The target is RutB, the peroxyureidoacrylate/ureidoacrylate amidohydrolase from Streptomycetaceae, an enzyme of pyrimidine breakdown; the chain used here may be only one domain of it. The binder is a minibinder of 63 residues. The structures and the verdicts on affinity below all come from computation; nobody has measured them at the bench.

Target sequence: MSPTFHRAALMVIDMQDDMRPLMHRPARTIAVIAELSARARAMDVPVITVRQRGCGDVLPELAPHAGEPVVTKSSADAFLDTDLGSTLTRLAVTELLITGFATENCVETTARRSLSEGYDLTLVSDAHTTSLRPAGSAFAPPDQAIAHHNEIYRHIDFPARSIRVLPAAEVDFGVPSSRGGVRGSLAGGCVG
Starting binder sequence: MSDYIISEDGRRLKAPPALRRLFQGKIVKDLDVQPDEDEPGWRIVTFRLGSKEVVLNLPADDD

Backbone model:
Amino acid sequence: MSPTFHRAALMVIDMQDDMRPLMHRPARTIAVIAELSARARAMDVPVITVRQRGCGDVLPELAPHAGEPVVTKSSADAFLDTDLGSTLTRLAVTELLITGFATENCVETTARRSLSEGYDLTLVSDAHTTSLRPAGSAFAPPDQAIAHHNEIYRHIDFPARSIRVLPAAEVDFGVPSSRGGVRGSLAGGCVG
Amino acid sequence: MSDYIISEDGRRLKAPPALRRLFQGKIVKDLDVQPDEDEPGWRIVTFRLGSKEVVLNLPADDD
């Protein structure tokens, strides 16, 4: 029997030069991710940079530090045909905190795939954004799309793993999640 | 080689390097440029390219 174990990692998805002109409110999102990354680093929480092949350099404000994993992908799914899975295994990661661009595309695809792979998930509610929309677009306005996706994650459930939606300010890297391993007794085991 | 988004009404905006190939040799219509109220020094640029409407967040240029 393997010991119960929890380790978070912060994922920063597709925050790249060629995508910045497409982003809704990129400066706010960049600032939130940068602050969260600094806190993760201060607590020795791995920061994993995901980049889309062919879409330019990671934004300077969010450049990975020396020795941090960088995963290059060619699809919306950061696991597909990449070394992300093996990297997370090597780092003994059990929970992923998801940030980046775009809310309903690479962020959504990777977040859902993470749950299917068995990770606990925190969607950082103010640390992802989507694209600007022209008038009359079939896409929802950006703030509405962001709020809609956050709300979906507050209501979905996957067996044996936790799903949280937290603003960056409420992320606490110093407190391990109890949901990253085997749960204890069945519900109602300690009624007063 | 032109590094500009060129509008049918003759206005020009410097294109981001990453997007220059998309606009090379093309004329955009209905160009609208507004300051980004949330990010000083940046602009929200809207235009039509063919049948598609495009919206970008671009830095202000000196033009």

The site on the target has two parts. One runs from Asp18 to Ala27, mostly helical, with Met23 and Arg25 in loops. It offers an acid (Asp18), two arginines (Arg20 and Arg25) and a greasy, proline-rich surface that includes Pro21, Leu22 and Pro26. The other is the loop from Leu132 to Ala135, with Arg133 and Pro134 between them.

In the starting model, the binder's fifth strand did much of the work. Its Glu53 lay against target Pro134, Val55 covered Leu132, Arg133 and Pro134, Leu56 sat on Pro21, and the backbone of Asn57 hydrogen-bonded to the backbone of Pro21. In the loop before strand four, binder Asp38 and Glu39 formed salt bridges with target Arg25 and Arg20, and Trp42 on strand four also lay against Arg20. Pro16 touched Pro21, and Ala18, at the first helix, touched Asp18. This design was the first running best.

The first mutant carried three substitutions: tyrosine in place of Glu39, isoleucine in place of Val55 and lysine in place of Asn57. Together they were expected to reduce affinity greatly, so the starting design remained the running best. Glu39 had paired with target Arg20 and rested on Ala27, and tyrosine has no negative charge with which to keep that salt bridge. The lysine also brought a positive charge to a site that already holds arginines. Either could have contributed, but the mutant's interface was not modelled reliably enough to read its new contacts or to separate the three effects.

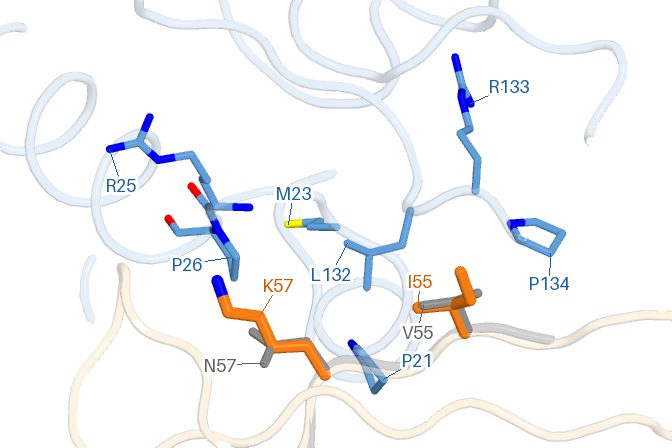
Lysine in place of Asn57 and isoleucine in place of Val55, laid onto the earlier design's pose, with the old side chains in gray, the new ones in orange and target residues Pro21, Met23, Arg25, Pro26, Leu132, Arg133 and Pro134 in blue. Throughout, dashed lines are the polar contacts of just the one model drawn; some don't hold up in repeat predictions, and the text doesn't count them.

Next came a single substitution, phenylalanine in place of Leu58, near the end of strand five. It was expected to reduce affinity, and the starting design was kept. Leu58 had made only a glancing contact with target Pro21. Phenylalanine is also greasy but larger, so lack of room is a possible reason; the model gave no dependable contacts to confirm it.

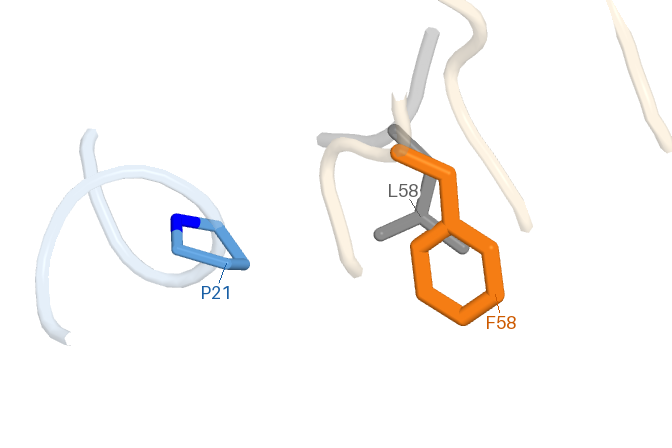
Phenylalanine in place of Leu58, with target residue Pro21.

The third mutant paired tyrosine in place of Trp42 with threonine in place of Val55. The pair was expected to reduce affinity, leaving the running best unchanged. Trp42 had lain against target Arg20, and Val55 against Leu132, Arg133 and Pro134. Threonine is close to valine in size but more polar, which may suit that partly greasy patch less well. With both positions altered and no trustworthy interface, neither could be singled out.

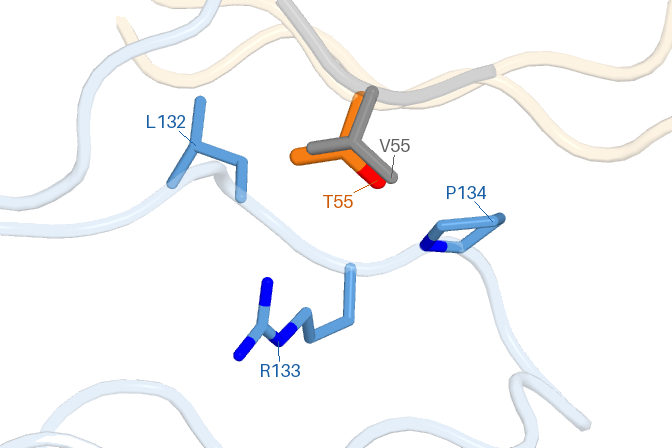
Threonine in place of Val55, with target residues Leu132, Arg133 and Pro134.

The fourth mutant tested asparagine in place of Glu53, on strand five, facing the target's second loop. This single substitution was expected to enhance affinity, and the mutant became the running best. Glu53 had only rested against target Pro134. The side chain of Asn53 instead hydrogen-bonded to the backbone of Ala135 and lay against that residue. A neutral, polar side chain that finds a hydrogen-bonding partner probably serves better here than a charge with no partner.

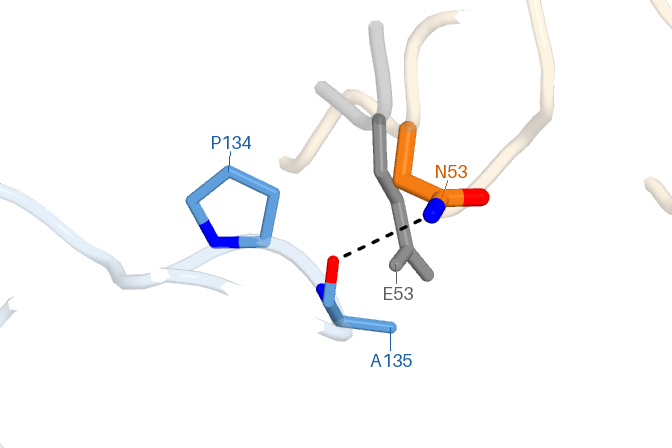
Asparagine in place of Glu53, with target residues Pro134 and Ala135.

On that background, the next mutant combined glycine in place of Ala18, tyrosine in place of Glu39 and isoleucine in place of Leu58. It was expected to reduce affinity greatly, so the Asn53 design stayed in place. Ala18 had touched target Asp18, Glu39 had held Arg20, and Leu58 had grazed Pro21. Losing the acid at position 39 is again a plausible part of the cause, but the three changes came together and the resulting interface could not be read with confidence.

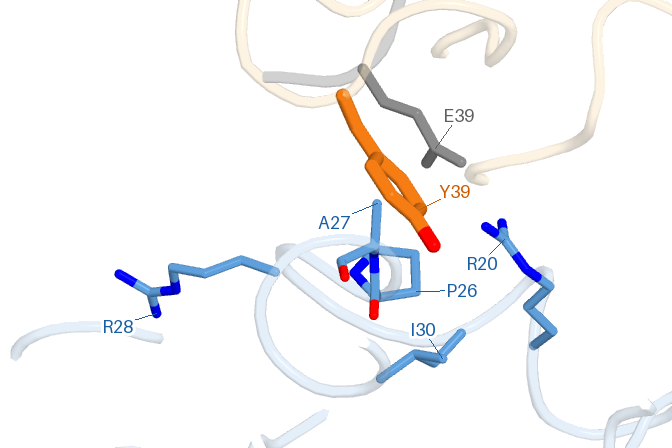
Tyrosine in place of Glu39, laid onto the earlier design's pose, with target residues Arg20, Pro26, Ala27, Arg28 and Ile30.

Position 39 was then tested alone, with threonine in place of Glu39. The mutant was expected to reduce affinity and was not carried forward. The salt bridge with target Arg20 disappeared, and only a slight contact with Ala27 remained. Threonine is polar but uncharged, so the lost charge pairing is the likeliest explanation.

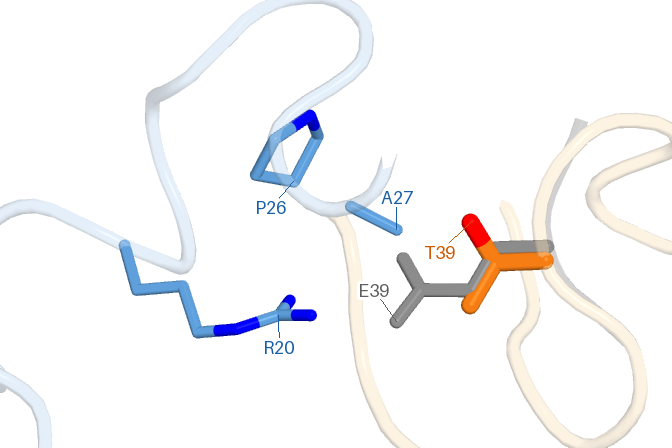
Threonine in place of Glu39, with target residues Arg20, Pro26 and Ala27.

The seventh mutant placed tyrosine in place of Leu19, on the first helix, and tyrosine in place of Val54, on strand five. The pair was expected to enhance affinity and became the running best. Leu19 had made no steady contact with the target, whereas the side chain of Tyr19 hydrogen-bonded to the backbone of Asp18 and lay on Pro21. Position 54 still only brushed Pro134, and Asn57 now rested on Pro21 as well. The new contacts point to Tyr19, whose ring can cover a proline while its hydroxyl hydrogen-bonds, though the two substitutions were not tested apart.

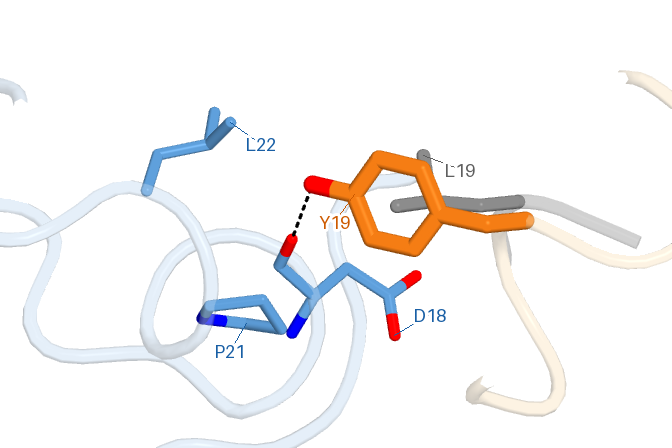
Tyrosine in place of Leu19, with target residues Asp18, Pro21 and Leu22.

The next mutant put isoleucine in place of Tyr19 and glutamate in place of Asp38. It was expected to reduce affinity, so Tyr19 and Asp38 were retained. Ile19 still covered target Pro21 but lost the hydrogen bond to Asp18, as a purely greasy side chain must. Glu38 kept both the salt bridge and the packing with Arg25, and Leu58 gained contact with Pro21. The missing hydrogen bond is the clearest loss, but a subtler cost at position 38 cannot be excluded.

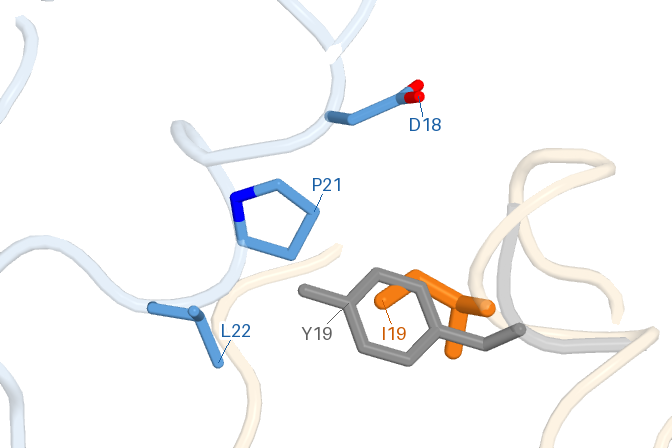
Isoleucine in place of Tyr19, with target residues Asp18, Pro21 and Leu22.

Three substitutions on strand five followed: glutamine in place of Asn53, glutamine in place of Val55 and valine in place of Asn57. Together they were expected to reduce affinity greatly, and the running best stood. They altered the residues facing Ala135, the Leu132 to Pro134 stretch and Pro21 all at once. Glutamine is longer than asparagine and more polar than valine, so it may have fitted neither place, but no reliable interface was left to show which change mattered most.

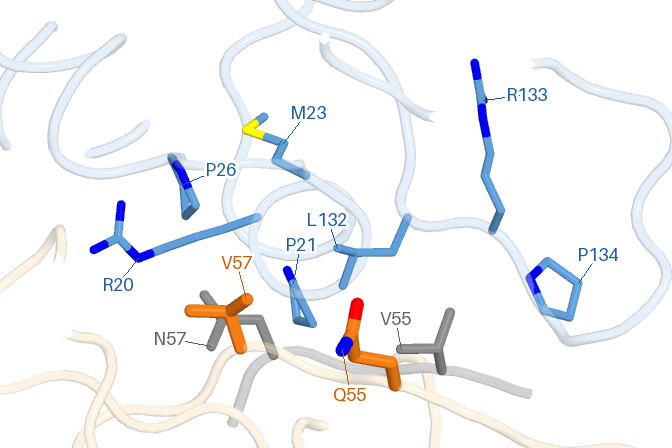
Valine in place of Asn57 and glutamine in place of Val55, with target residues Arg20, Pro21, Met23, Pro26, Leu132, Arg133 and Pro134.

The tenth mutant combined isoleucine in place of Leu13, aspartate in place of Glu39 and tyrosine in place of Trp42. It was expected to enhance affinity and became the running best. Residue 13, on strand two, had no steady contact with the target before or after. Asp39 kept the salt bridge with Arg20 and the contact with Ala27, Tyr42 still lay against Arg20, and Leu58 now reached Pro21. The acid and the aromatic ring were both conserved in kind, which may be why the contacts survived; the source of the gain cannot be assigned to one substitution.

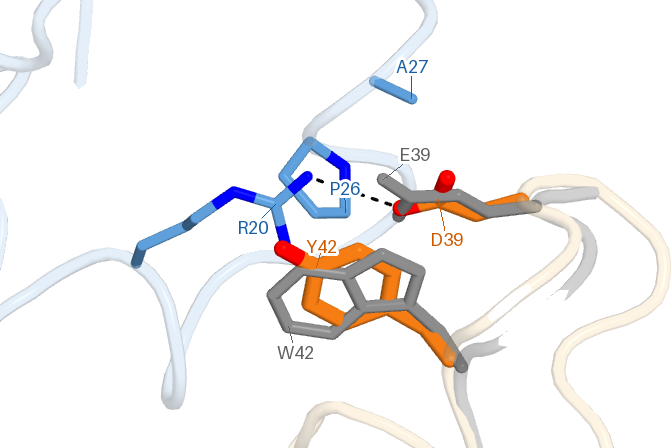
Aspartate in place of Glu39 and tyrosine in place of Trp42, with target residues Arg20, Pro26 and Ala27.

Two lysines came next, in place of Asn53 and Leu56, both on strand five. The mutant was expected to reduce affinity greatly and was set aside. Lys53 lost the hydrogen bond to Ala135 and only skimmed Pro134 and Ala135, while Lys56 moved from Pro21 to Leu22. A charged side chain is a poor match for such greasy neighbours, a reason that could apply at both positions.

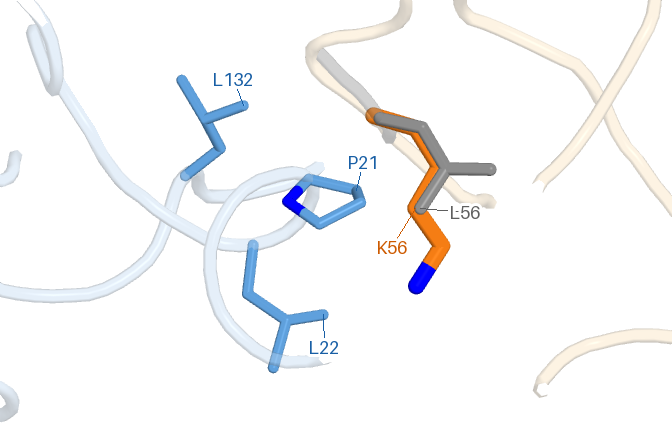
Lysine in place of Leu56, with target residues Pro21, Leu22 and Leu132.

The next mutant had methionine in place of the binder's own Leu22, on the first helix. It was expected to leave affinity about the same, and the running best was kept. Neither side chain made a steady contact with the target, and one greasy residue had replaced another, so little change is unsurprising.

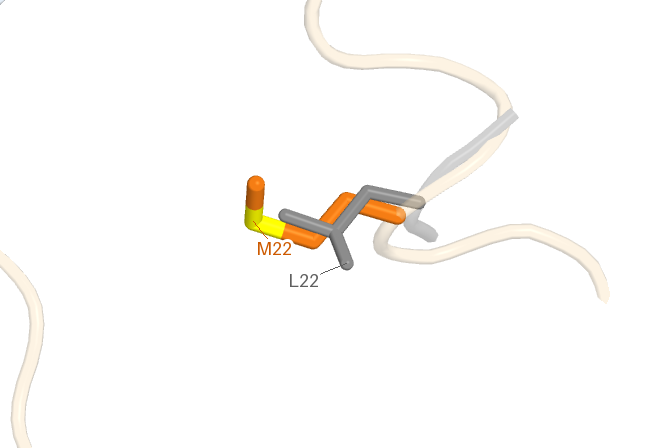
Methionine in place of the binder's Leu22, with no target residue close enough to be drawn.

Another triple mutant brought tyrosine in place of Asp38, glutamate in place of Ile44 and glutamate in place of Tyr54. It was expected to reduce affinity greatly, so none of the three was adopted. Tyr38 still lay against target Arg25 but could not keep the salt bridge. The glutamates made the same marginal contacts as their predecessors, with Leu132 and Pro134, and Asn57 gained a hydrogen bond to Arg20. The lost charge pairing at Arg25 is the most visible fault, though the new acids may also have contributed.

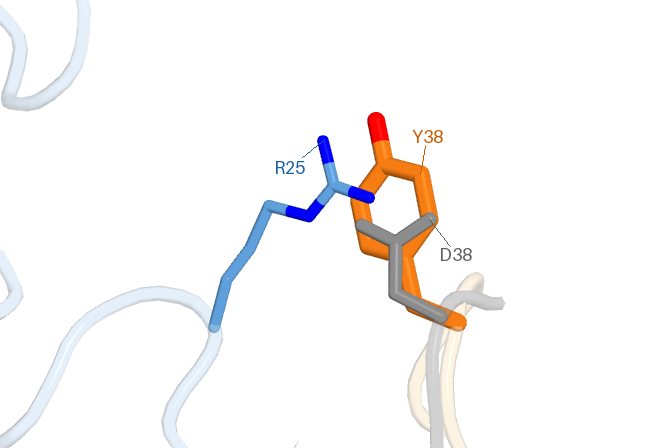
Tyrosine in place of Asp38, with target residue Arg25.

The following mutant joined valine in place of Tyr42, tyrosine in place of Asn53 and methionine in place of Leu56. It was expected to reduce affinity greatly and was rejected. Val42 lost its hold on target Arg20, and Tyr53 touched Ala135 without the hydrogen bond, while Met56 stayed on Pro21. Elsewhere, Asp39 lost its salt bridge with Arg20 and Leu58 left Pro21, although Asn57 gained a hydrogen bond to the backbone of Met23 and contact with Pro26. The losses around Arg20 and Ala135 probably outweighed those gains, but their shares remain unknown.

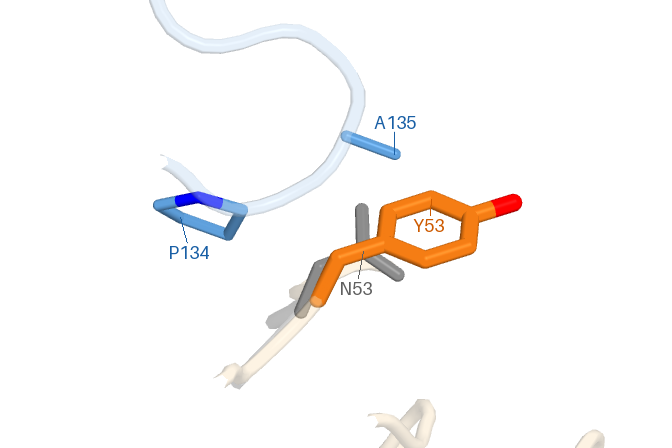
Tyrosine in place of Asn53, with target residues Pro134 and Ala135.

The fifteenth mutant combined methionine in place of the binder's Leu22, alanine in place of Val28 and glutamate in place of Asp39. It was expected to enhance affinity and replaced the running best. Met22 and Ala28 made no steady contact with the target, and Glu39 kept the salt bridge with Arg20 and the contact with Ala27. The listed contacts therefore do not explain the gain. Methionine at position 22 had made little difference alone, but that does not decide between the other two substitutions or rule out a joint effect.

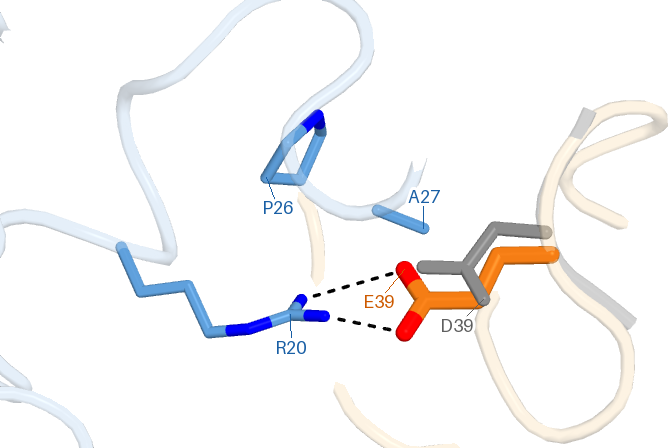
Glutamate in place of Asp39, with target residues Arg20, Pro26 and Ala27.

That mutant was the overall best, with a predicted affinity far better than that of the starting design. It differed from the start by Ile13, Tyr19, Met22, Ala28, Tyr42, Asn53 and Tyr54; position 39 had returned to glutamate.

Final binder sequence: MSDYIISEDGRRIKAPPAYRRMFQGKIAKDLDVQPDEDEPGYRIVTFRLGSKNYVLNLPADDD

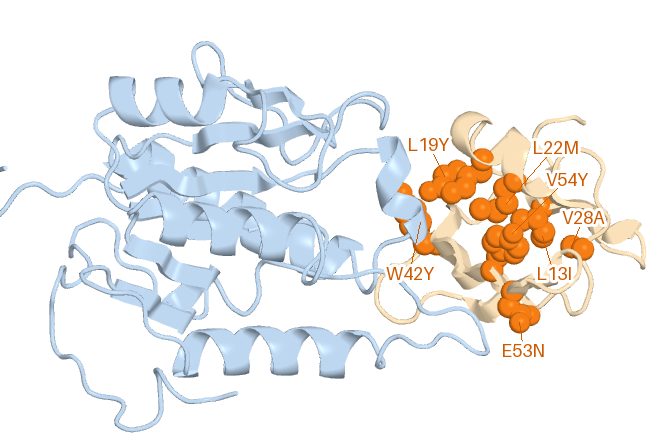
The whole final complex, with the target in pale blue, the binder in pale orange and the side chains that differ from the start as orange spheres.

For this target, the predictions favor a binder that answers the two arginines with acids. Position 39 needs a negative charge for Arg20: threonine alone was predicted to be worse, while aspartate and glutamate both kept the salt bridge. Position 38 likewise favors an acid for Arg25, and aspartate is the safer choice, since glutamate was tried only beside another change. An aromatic residue at position 42 suits Arg20, with tyrosine present in the best design.

On strand five, asparagine at position 53 has the clearest support, having been predicted to help on its own by reaching the backbone of Ala135. Glutamine, lysine and tyrosine there all appeared in poor combinations. Valine at 55, leucine at 56 and asparagine at 57 are best left alone, although their replacements were never tested singly. Leucine at 58 is also favored; phenylalanine alone was predicted to be worse. On the first helix, tyrosine at 19 can both cover Pro21 and hydrogen-bond to Asp18.

What to avoid is losing the acids that face the arginines, placing lysine against the proline-rich surface, or giving up a polar contact for bulk or grease alone.